Interviewer: How does a small protein grip an oily helix fringed with positive charge? That is the problem at this site on a YdcF family protein from Rhodospirillaceae.

The target is: MAHVMRYLRNDESVMVIALGAAVRTDGSVSPAMRRRVALAARTVLAWPHARLVVSGGYGKRHPPGVPPEAHLMAELAREAGVPSDRLVLEAESGDTLGNARHALDLVAGADPMPGRIVVVTDAPHLRRALWCFRRVARGRGLTVTIDGLGAPITDHRARRSAQFWEILALLVYLPRLWRVRRVVTAPVPGHDDAGTAAVGPQDRHHRKDETPP

The starting minibinder is: ETLEDVFDDLLSFEPEEHSLSEQVEFLEDFFPRSLDASKDDPDQFSFVKILIPTIVPLFKYFFPDYSDDDDDD

Co-folded model of the target and the binder:
Amino acid sequence: MAHVMRYLRNDESVMVIALGAAVRTDGSVSPAMRRRVALAARTVLAWPHARLVVSGGYGKRHPPGVPPEAHLMAELAREAGVPSDRLVLEAESGDTLGNARHALDLVAGADPMPGRIVVVTDAPHLRRALWCFRRVARGRGLTVTIDGLGAPITDHRARRSAQFWEILALLVYLPRLWRVRRVVTAPVPGHDDAGTAAVGPQDRHHRKDETPP
Amino acid sequence: ETLEDVFDDLLSFEPEEHSLSEQVEFLEDFFPRSLDASKDDPDQFSFVKILIPTIVPLFKYFFPDYSDDDDDD
Repeated sequence: MAHVMRYLRNDESVMVIALGAAVRTDGSVSPAMRRRVALAARTVLAWPHARLVVSGGYGKRHPPGVPPEAHLMAELAREAGVPSDRLVLEAESGDTLGNARHALDLVAGADPMPGRIVVVTDAPHLRRALWCFRRVARGRGLTVTIDGLGAPITDHRARRSAQFWEILALLVYLPRLWRVRRVVTAPVPGHDDAGTAAVGPQDRHHRKDETPP
Repeated sequence: ETLEDVFDDLLSFEPEEHSLSEQVEFLEDFFPRSLDASKDDPDQFSFVKILIPTIVPLFKYFFPDYSDDDDDD
């Protein structure tokens, strides 16, 4: 937190994006949601021109009848002192990639458009969240600086499992990096997006023992 | 469903929002999905067959009480 704040100018337009966390089965605010919103609120309140986006809708396991995650997060943010005119709700996303897609729509449409966003989630998740945001921003040609702040997890079991999942995420990246270099997207013959299998070795059969006259 | 889709689903999963038993359920589903999604690419299939089936036993080794109620929350 202090490191990021030292690099930001007072007049810079910044959007802090707090990523949603699941609610408890009884519909109450989870510890993850409290941590993320508390960190995001402190960050926004440190800059007079910063806006806070609370991003989260209906996750796969969201209890029936409970408001979207963003509504609960907004309540926490207001309780923490974030002014309502600096608070933006994104309530449609159901996962981290959805957070990136919907929040970056808000960023692109903001007036003024921010030069910098700060993605806030739990510390073990931050790398994956930034990957999602940077990938979506790149695909849309958005020129925004994307920083992150991670809320620490103090519960020992939750932190250890989150760390295990981070290592797992790194392991799944290895074949994707290797496969992406080999599986070049084939030219789209129509208008479709195409992921295409690698070309076979038959390309070599065009060489023959040719001493043409 | 491609292996990239299966891996994207894993990368979108938020473990801290789930009990340890729910995390194990996701991981137990992840291996068969990965195996099926990789069967037509020998390099992917070899990676999946070697690496991914160790994930669930390793998780259970580090979290042997995964089936207990999450009283700590």

Designer: The target helix exposes F164, W165, L168 and V172, flanked by R160, R176 and R179. The binder meets the nonpolar face with leucines and phenylalanines, and the fringe with acidic residues. All structures and binding changes here come from computation, not measurement.

Interviewer: The first step changes the binder by F13L/L27R. What happens?

Designer: A large predicted loss, with no reliable pose. Both original residues lie against target W165. Shrinking one and charging the other probably spoils the cover around that ring, though their effects cannot be separated.

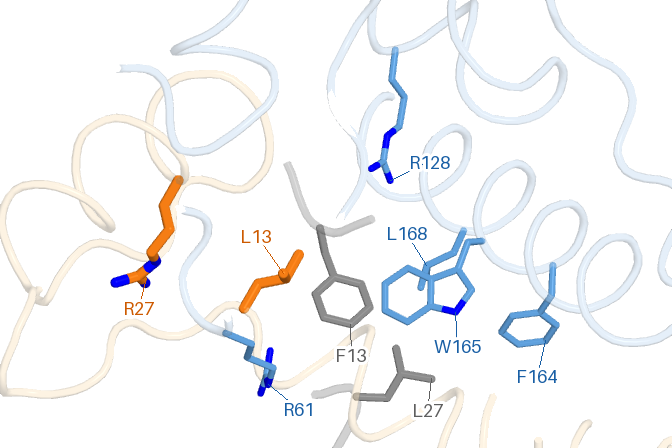
F13L/L27R overlaid on the earlier pose near target W165, with old side chains gray, new ones orange and target residues blue. Here and below, any dashes link polar atoms that lie close in one sampled model; a bond that most other predictions lack is treated as absent in the text.

Interviewer: What about H18Y?

Designer: Predicted binding is essentially unchanged. This loop histidine has no lasting contact, and tyrosine only grazes target R61. The starting sequence remains the working design.

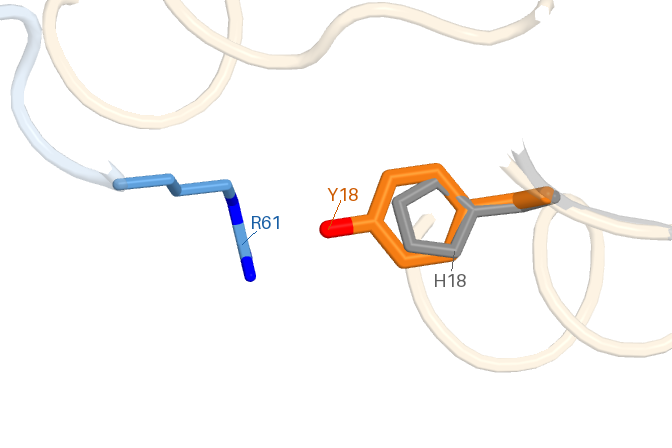
H18Y near target R61, with the old binder overlaid on the new pose.

Interviewer: And E16Y, in the same loop?

Designer: It ranks about level and is not kept. Tyrosine removes a negative charge near target D122, rests against A32 and I153, and hydrogen-bonds to R36. Those plausible contacts bring no clear advantage.

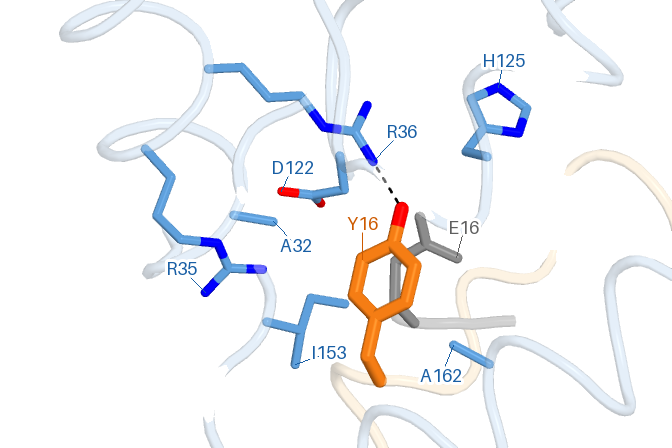
E16Y with target A32, R36, D122 and I153.

Interviewer: How does E17K/F62Y fare?

Designer: There is no clear predicted change, so neither stays. K17 trades repulsion near target D122 for a salt bridge to E69, but Y62 loses the phenylalanine's contact with target F164. The pose shifts, and gains and losses may cancel.

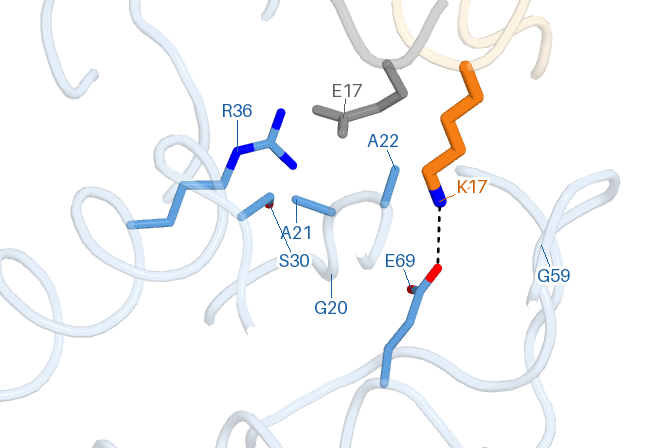
E17K with target A21, A22 and E69.

Interviewer: What does E4D/D36N/D43E do?

Designer: It performs about the same in silico and is set aside. D4 forms salt bridges with target R176 and R179, while E43 gives up the aspartate's bridge to R179. Position 36 makes no stable contact either way. Charge pairing seems mostly to relocate.

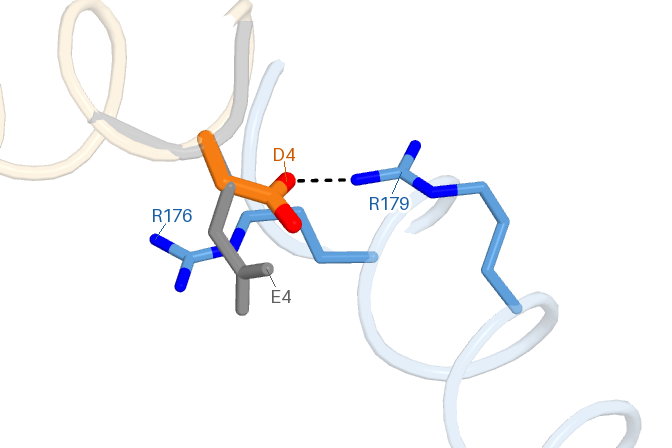
E4D with target R176 and R179, the old binder overlaid on the new pose.

Interviewer: And E4Q/E14D?

Designer: A predicted gain, and this becomes the working design. In the first helix, E4 only brushes target R176, whereas Q4 lies along it and hydrogen-bonds. The shorter D14 settles against target A22, and binder Q23 gains a hydrogen bond to target S161. Either substitution could be responsible.

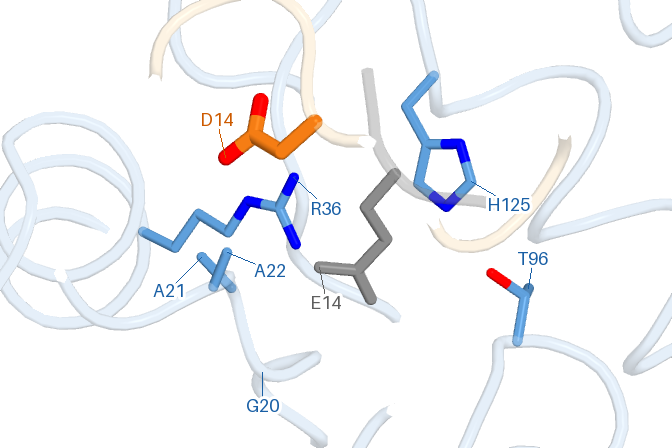
E14D with target G20, A21, A22 and R36.

Interviewer: What comes of D9Y/L10F?

Designer: It is predicted to bind more weakly and is dropped. Y9 forfeits the salt bridge to target R61. F10 touches more of the target helix, but the pose moves and binder L51 leaves target L171. The bulkier ring may displace the binder.

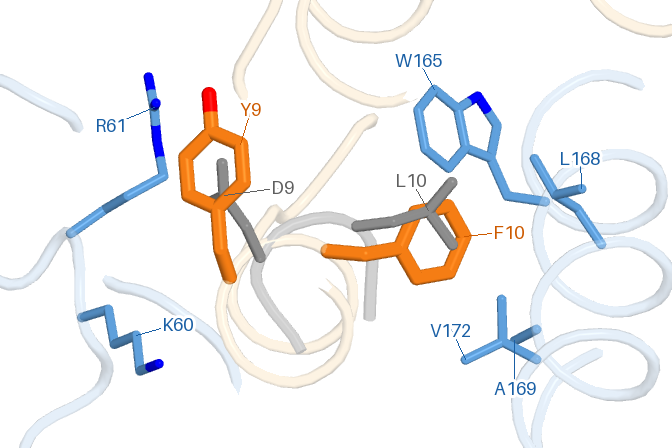
D9Y/L10F with target R61, W165, L168, A169 and V172.

Interviewer: Next is D9H/F59L/D65G.

Designer: That ranks far lower. Removing two aspartates costs salt bridges to target R61 and R157, although L59 still meets target F164. The pose shifts, and binder E17 loses its bridge to target R24. Weaker charge pairing is a plausible cause.

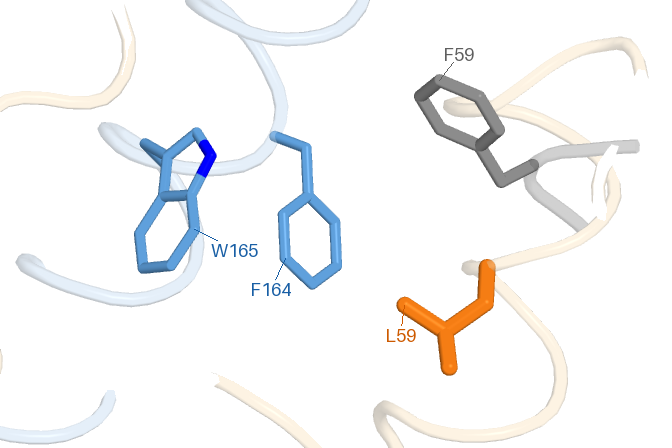
F59L with target F164 and W165.

Interviewer: What about L10Y/L11I/P15D?

Designer: Predicted binding is sharply reduced, and no dependable pose emerges. L10 and P15 normally touch target W165, while L11 covers A169, V172 and Y173. A hydroxyl, a differently branched side chain and a charge may be too much for this nonpolar surface.

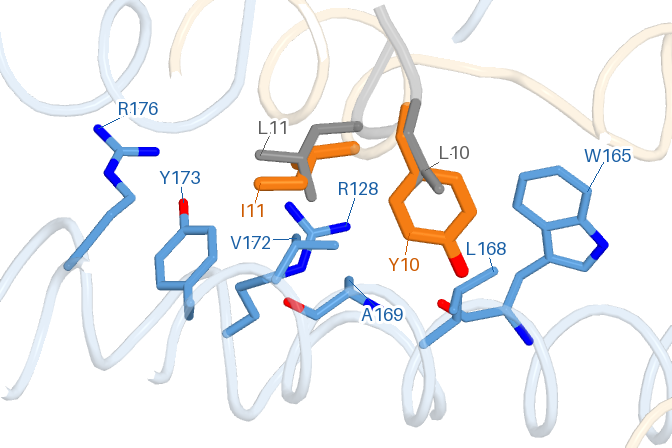
L10Y/L11I overlaid on the earlier pose, with target W165, L168, A169, V172 and Y173.

Interviewer: And F7V/L10Y/F59V?

Designer: It badly underperforms in silico, also without a trustworthy pose. Valines probably cannot reach as F7 does to target V172, or F59 to target F164. L10Y recurs, but is never tested alone.

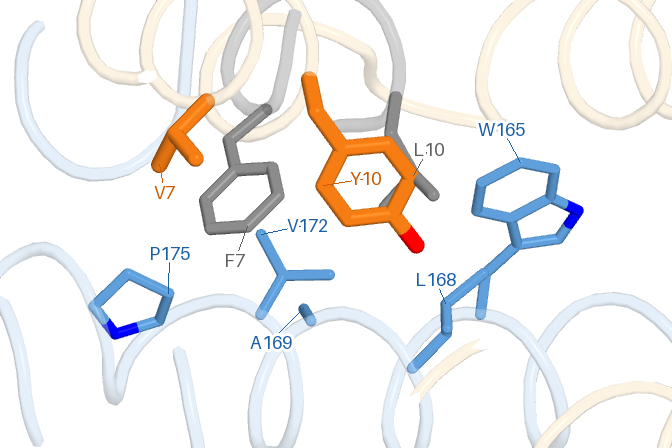
F7V/L10Y with target W165, L168 and V172.

Interviewer: How about L10W/L11Y/F47K?

Designer: The predicted loss is large. W10 makes broad contact, but the binder shifts, and Y11 meets target R128 and W131 instead of the leucine's patch. K47 abandons target P175, and binder F7 leaves target V172. Bigger side chains apparently disturb the fit.

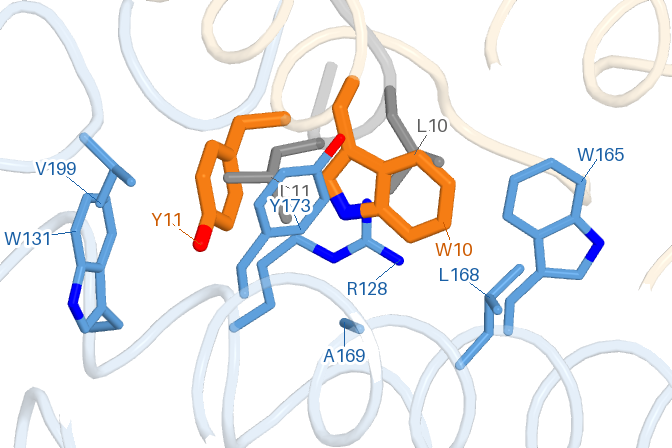
L10W/L11Y with target R128, W131, W165 and Y173, the old binder overlaid on the new pose.

Interviewer: What follows from F13P/L51P?

Designer: It is predicted to bind far more weakly, with its placement uncertain. F13 ordinarily touches target R61 and W165, and L51 touches L171. Proline removes the aromatic ring at 13 and, lacking a backbone NH, may disrupt the third helix at 51.

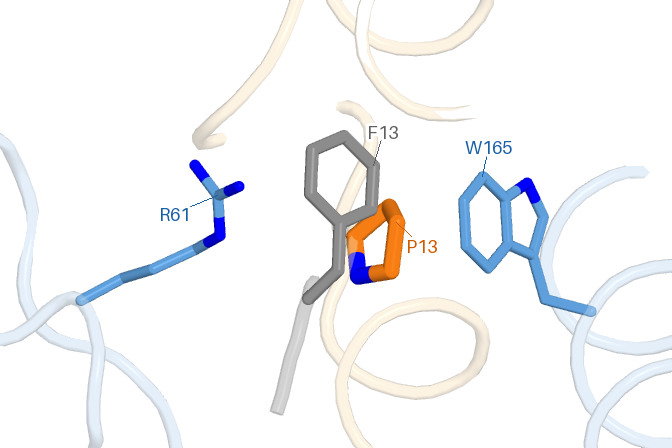
F13P overlaid on the earlier pose, with target R61 and W165.

Interviewer: And P15L alone?

Designer: It ranks lower. Leucine keeps target W165 and adds H125 and A162, yet the bridge from binder E17 to target R24 disappears. Proline's rigidity may hold this loop in a useful shape.

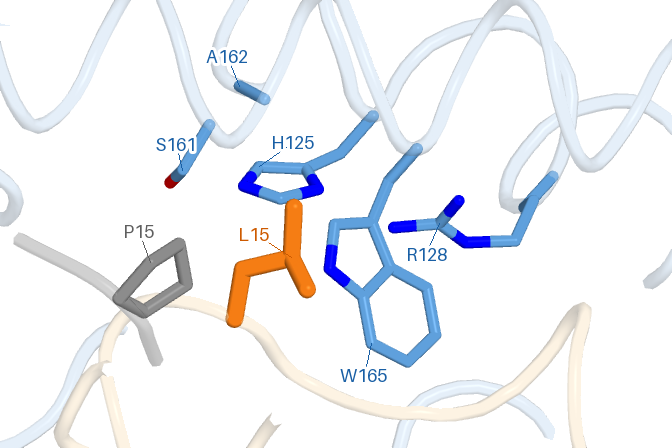
P15L with target H125, A162 and W165.

Interviewer: What does Q4M/F62S/F63Y bring?

Designer: A steep predicted loss. M4 cannot keep glutamine's hydrogen bond to target R176. S62 loses a backbone hydrogen bond to target R160 and offers F164 much less surface, while Y63 lets go of R160. Salt bridges to target R24 and R61 also vanish. The working design still carries only E4Q/E14D.

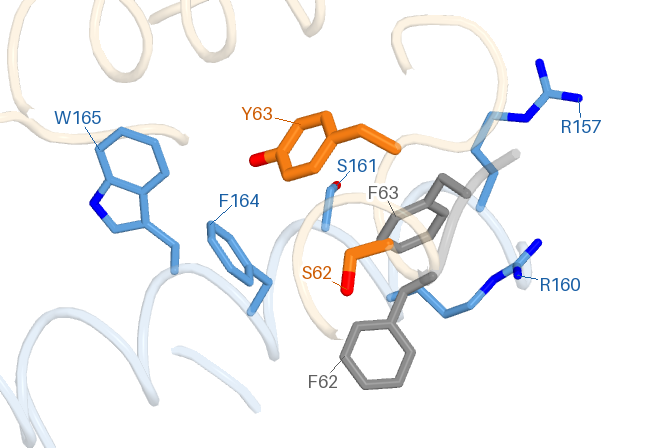
F62S/F63Y with target R160, S161 and F164.

Interviewer: What about V24A, in the second helix?

Designer: Predicted binding is greatly improved, and it joins the working design. Neither residue makes a steady target contact, so direct contacts do not explain this. Elsewhere, binder S12 gains contacts with target K60 and R61, and binder P15 with target S161, while a bridge to target R157 is lost. Alanine favors helices and takes less room, so it may let the binder settle differently.

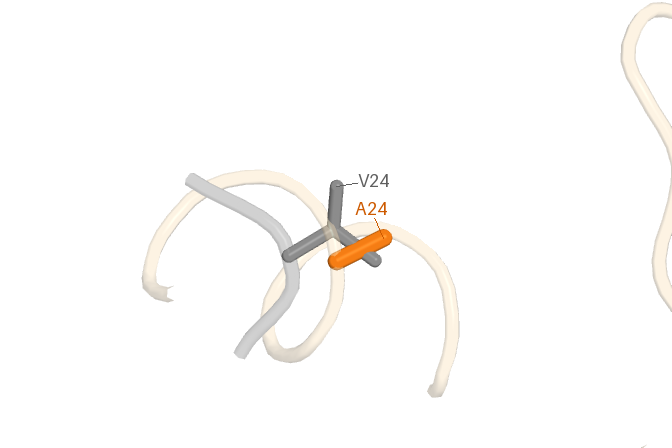
V24A, with no target residue close enough to draw.

Interviewer: How does L20F/S34A/Q44K compare?

Designer: It underperforms in silico and is discarded. F20 gains contact with target R157 and S161, A34 stays out of the interface, and K44 skims target P175. Meanwhile binder L11 loses target V172, and binder P15 loses target S161. The added contacts seem not to compensate.

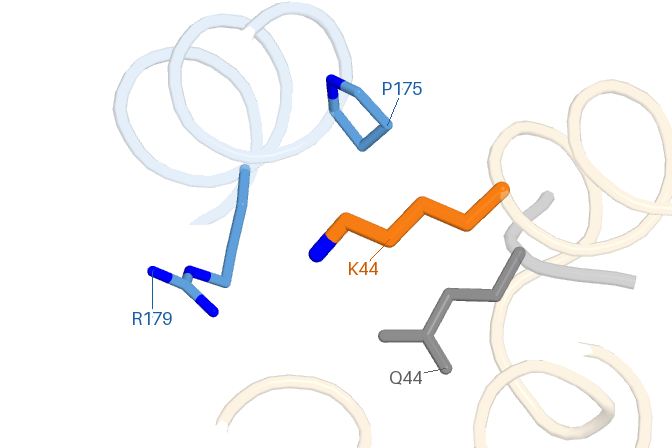
Q44K with target P175 and R179.

Interviewer: And S12A/E17L/D73N?

Designer: This is predicted to bind more tightly and is kept. A12 gives up a hydrogen bond to the backbone of target K60 but still nestles against K60 and R61. L17 exchanges the salt bridge to target R24 for packing against R24 and S30, while N73 has no stable contact. Long lysine and arginine side chains offer nonpolar surface, which may suit these replacements, though none is isolated.

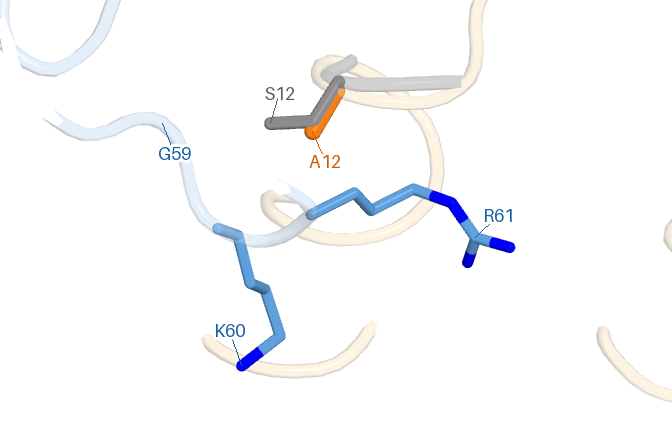
S12A with target G59, K60 and R61.

Interviewer: Which design comes out best overall?

Designer: That one, carrying E4Q/S12A/E14D/E17L/V24A/D73N. It ranks far above the start, with a confidently modelled interface.

Its sequence is: ETLQDVFDDLLAFDPELHSLSEQAEFLEDFFPRSLDASKDDPDQFSFVKILIPTIVPLFKYFFPDYSDDDDDN

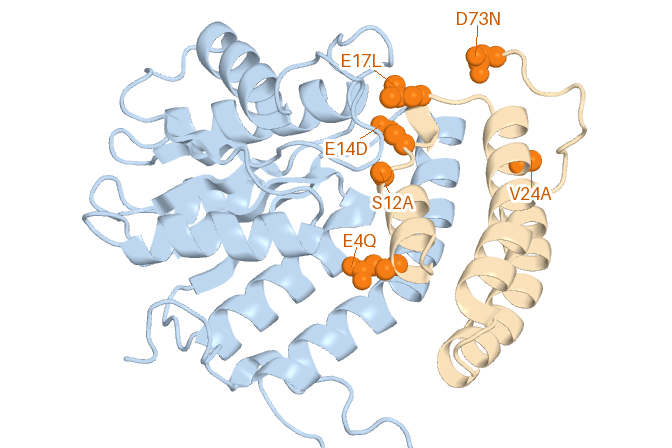
The final complex, with the target pale blue, the binder pale orange and side chains differing from the start as orange spheres.

Interviewer: So what does this target want from a binder?

Designer: The predictions favor a closely fitted nonpolar core. Binder L10, F13, P15, F26 and L27 surround target W165, with Q23 supplying a hydrogen bond. Binder F7 and L11 cover target V172, binder F47 and L51 meet target P175 and L171, and binder L58, F59, F62 and F63 enclose target F164.

At the rim, the favored design keeps acids at 8, 9 and 16, paired with target R176, R61 and R35, while accepting nonpolar residues at 12 and 17. The clearest single-substitution preferences are proline over leucine at 15 and alanine over valine at 24.

The predictions disfavor variants that enlarge L10, shrink the core phenylalanines, or put charge or proline into the nonpolar face, though those lessons come from combined substitutions. Extra contacts count for little in these models when they come at the expense of the existing fit.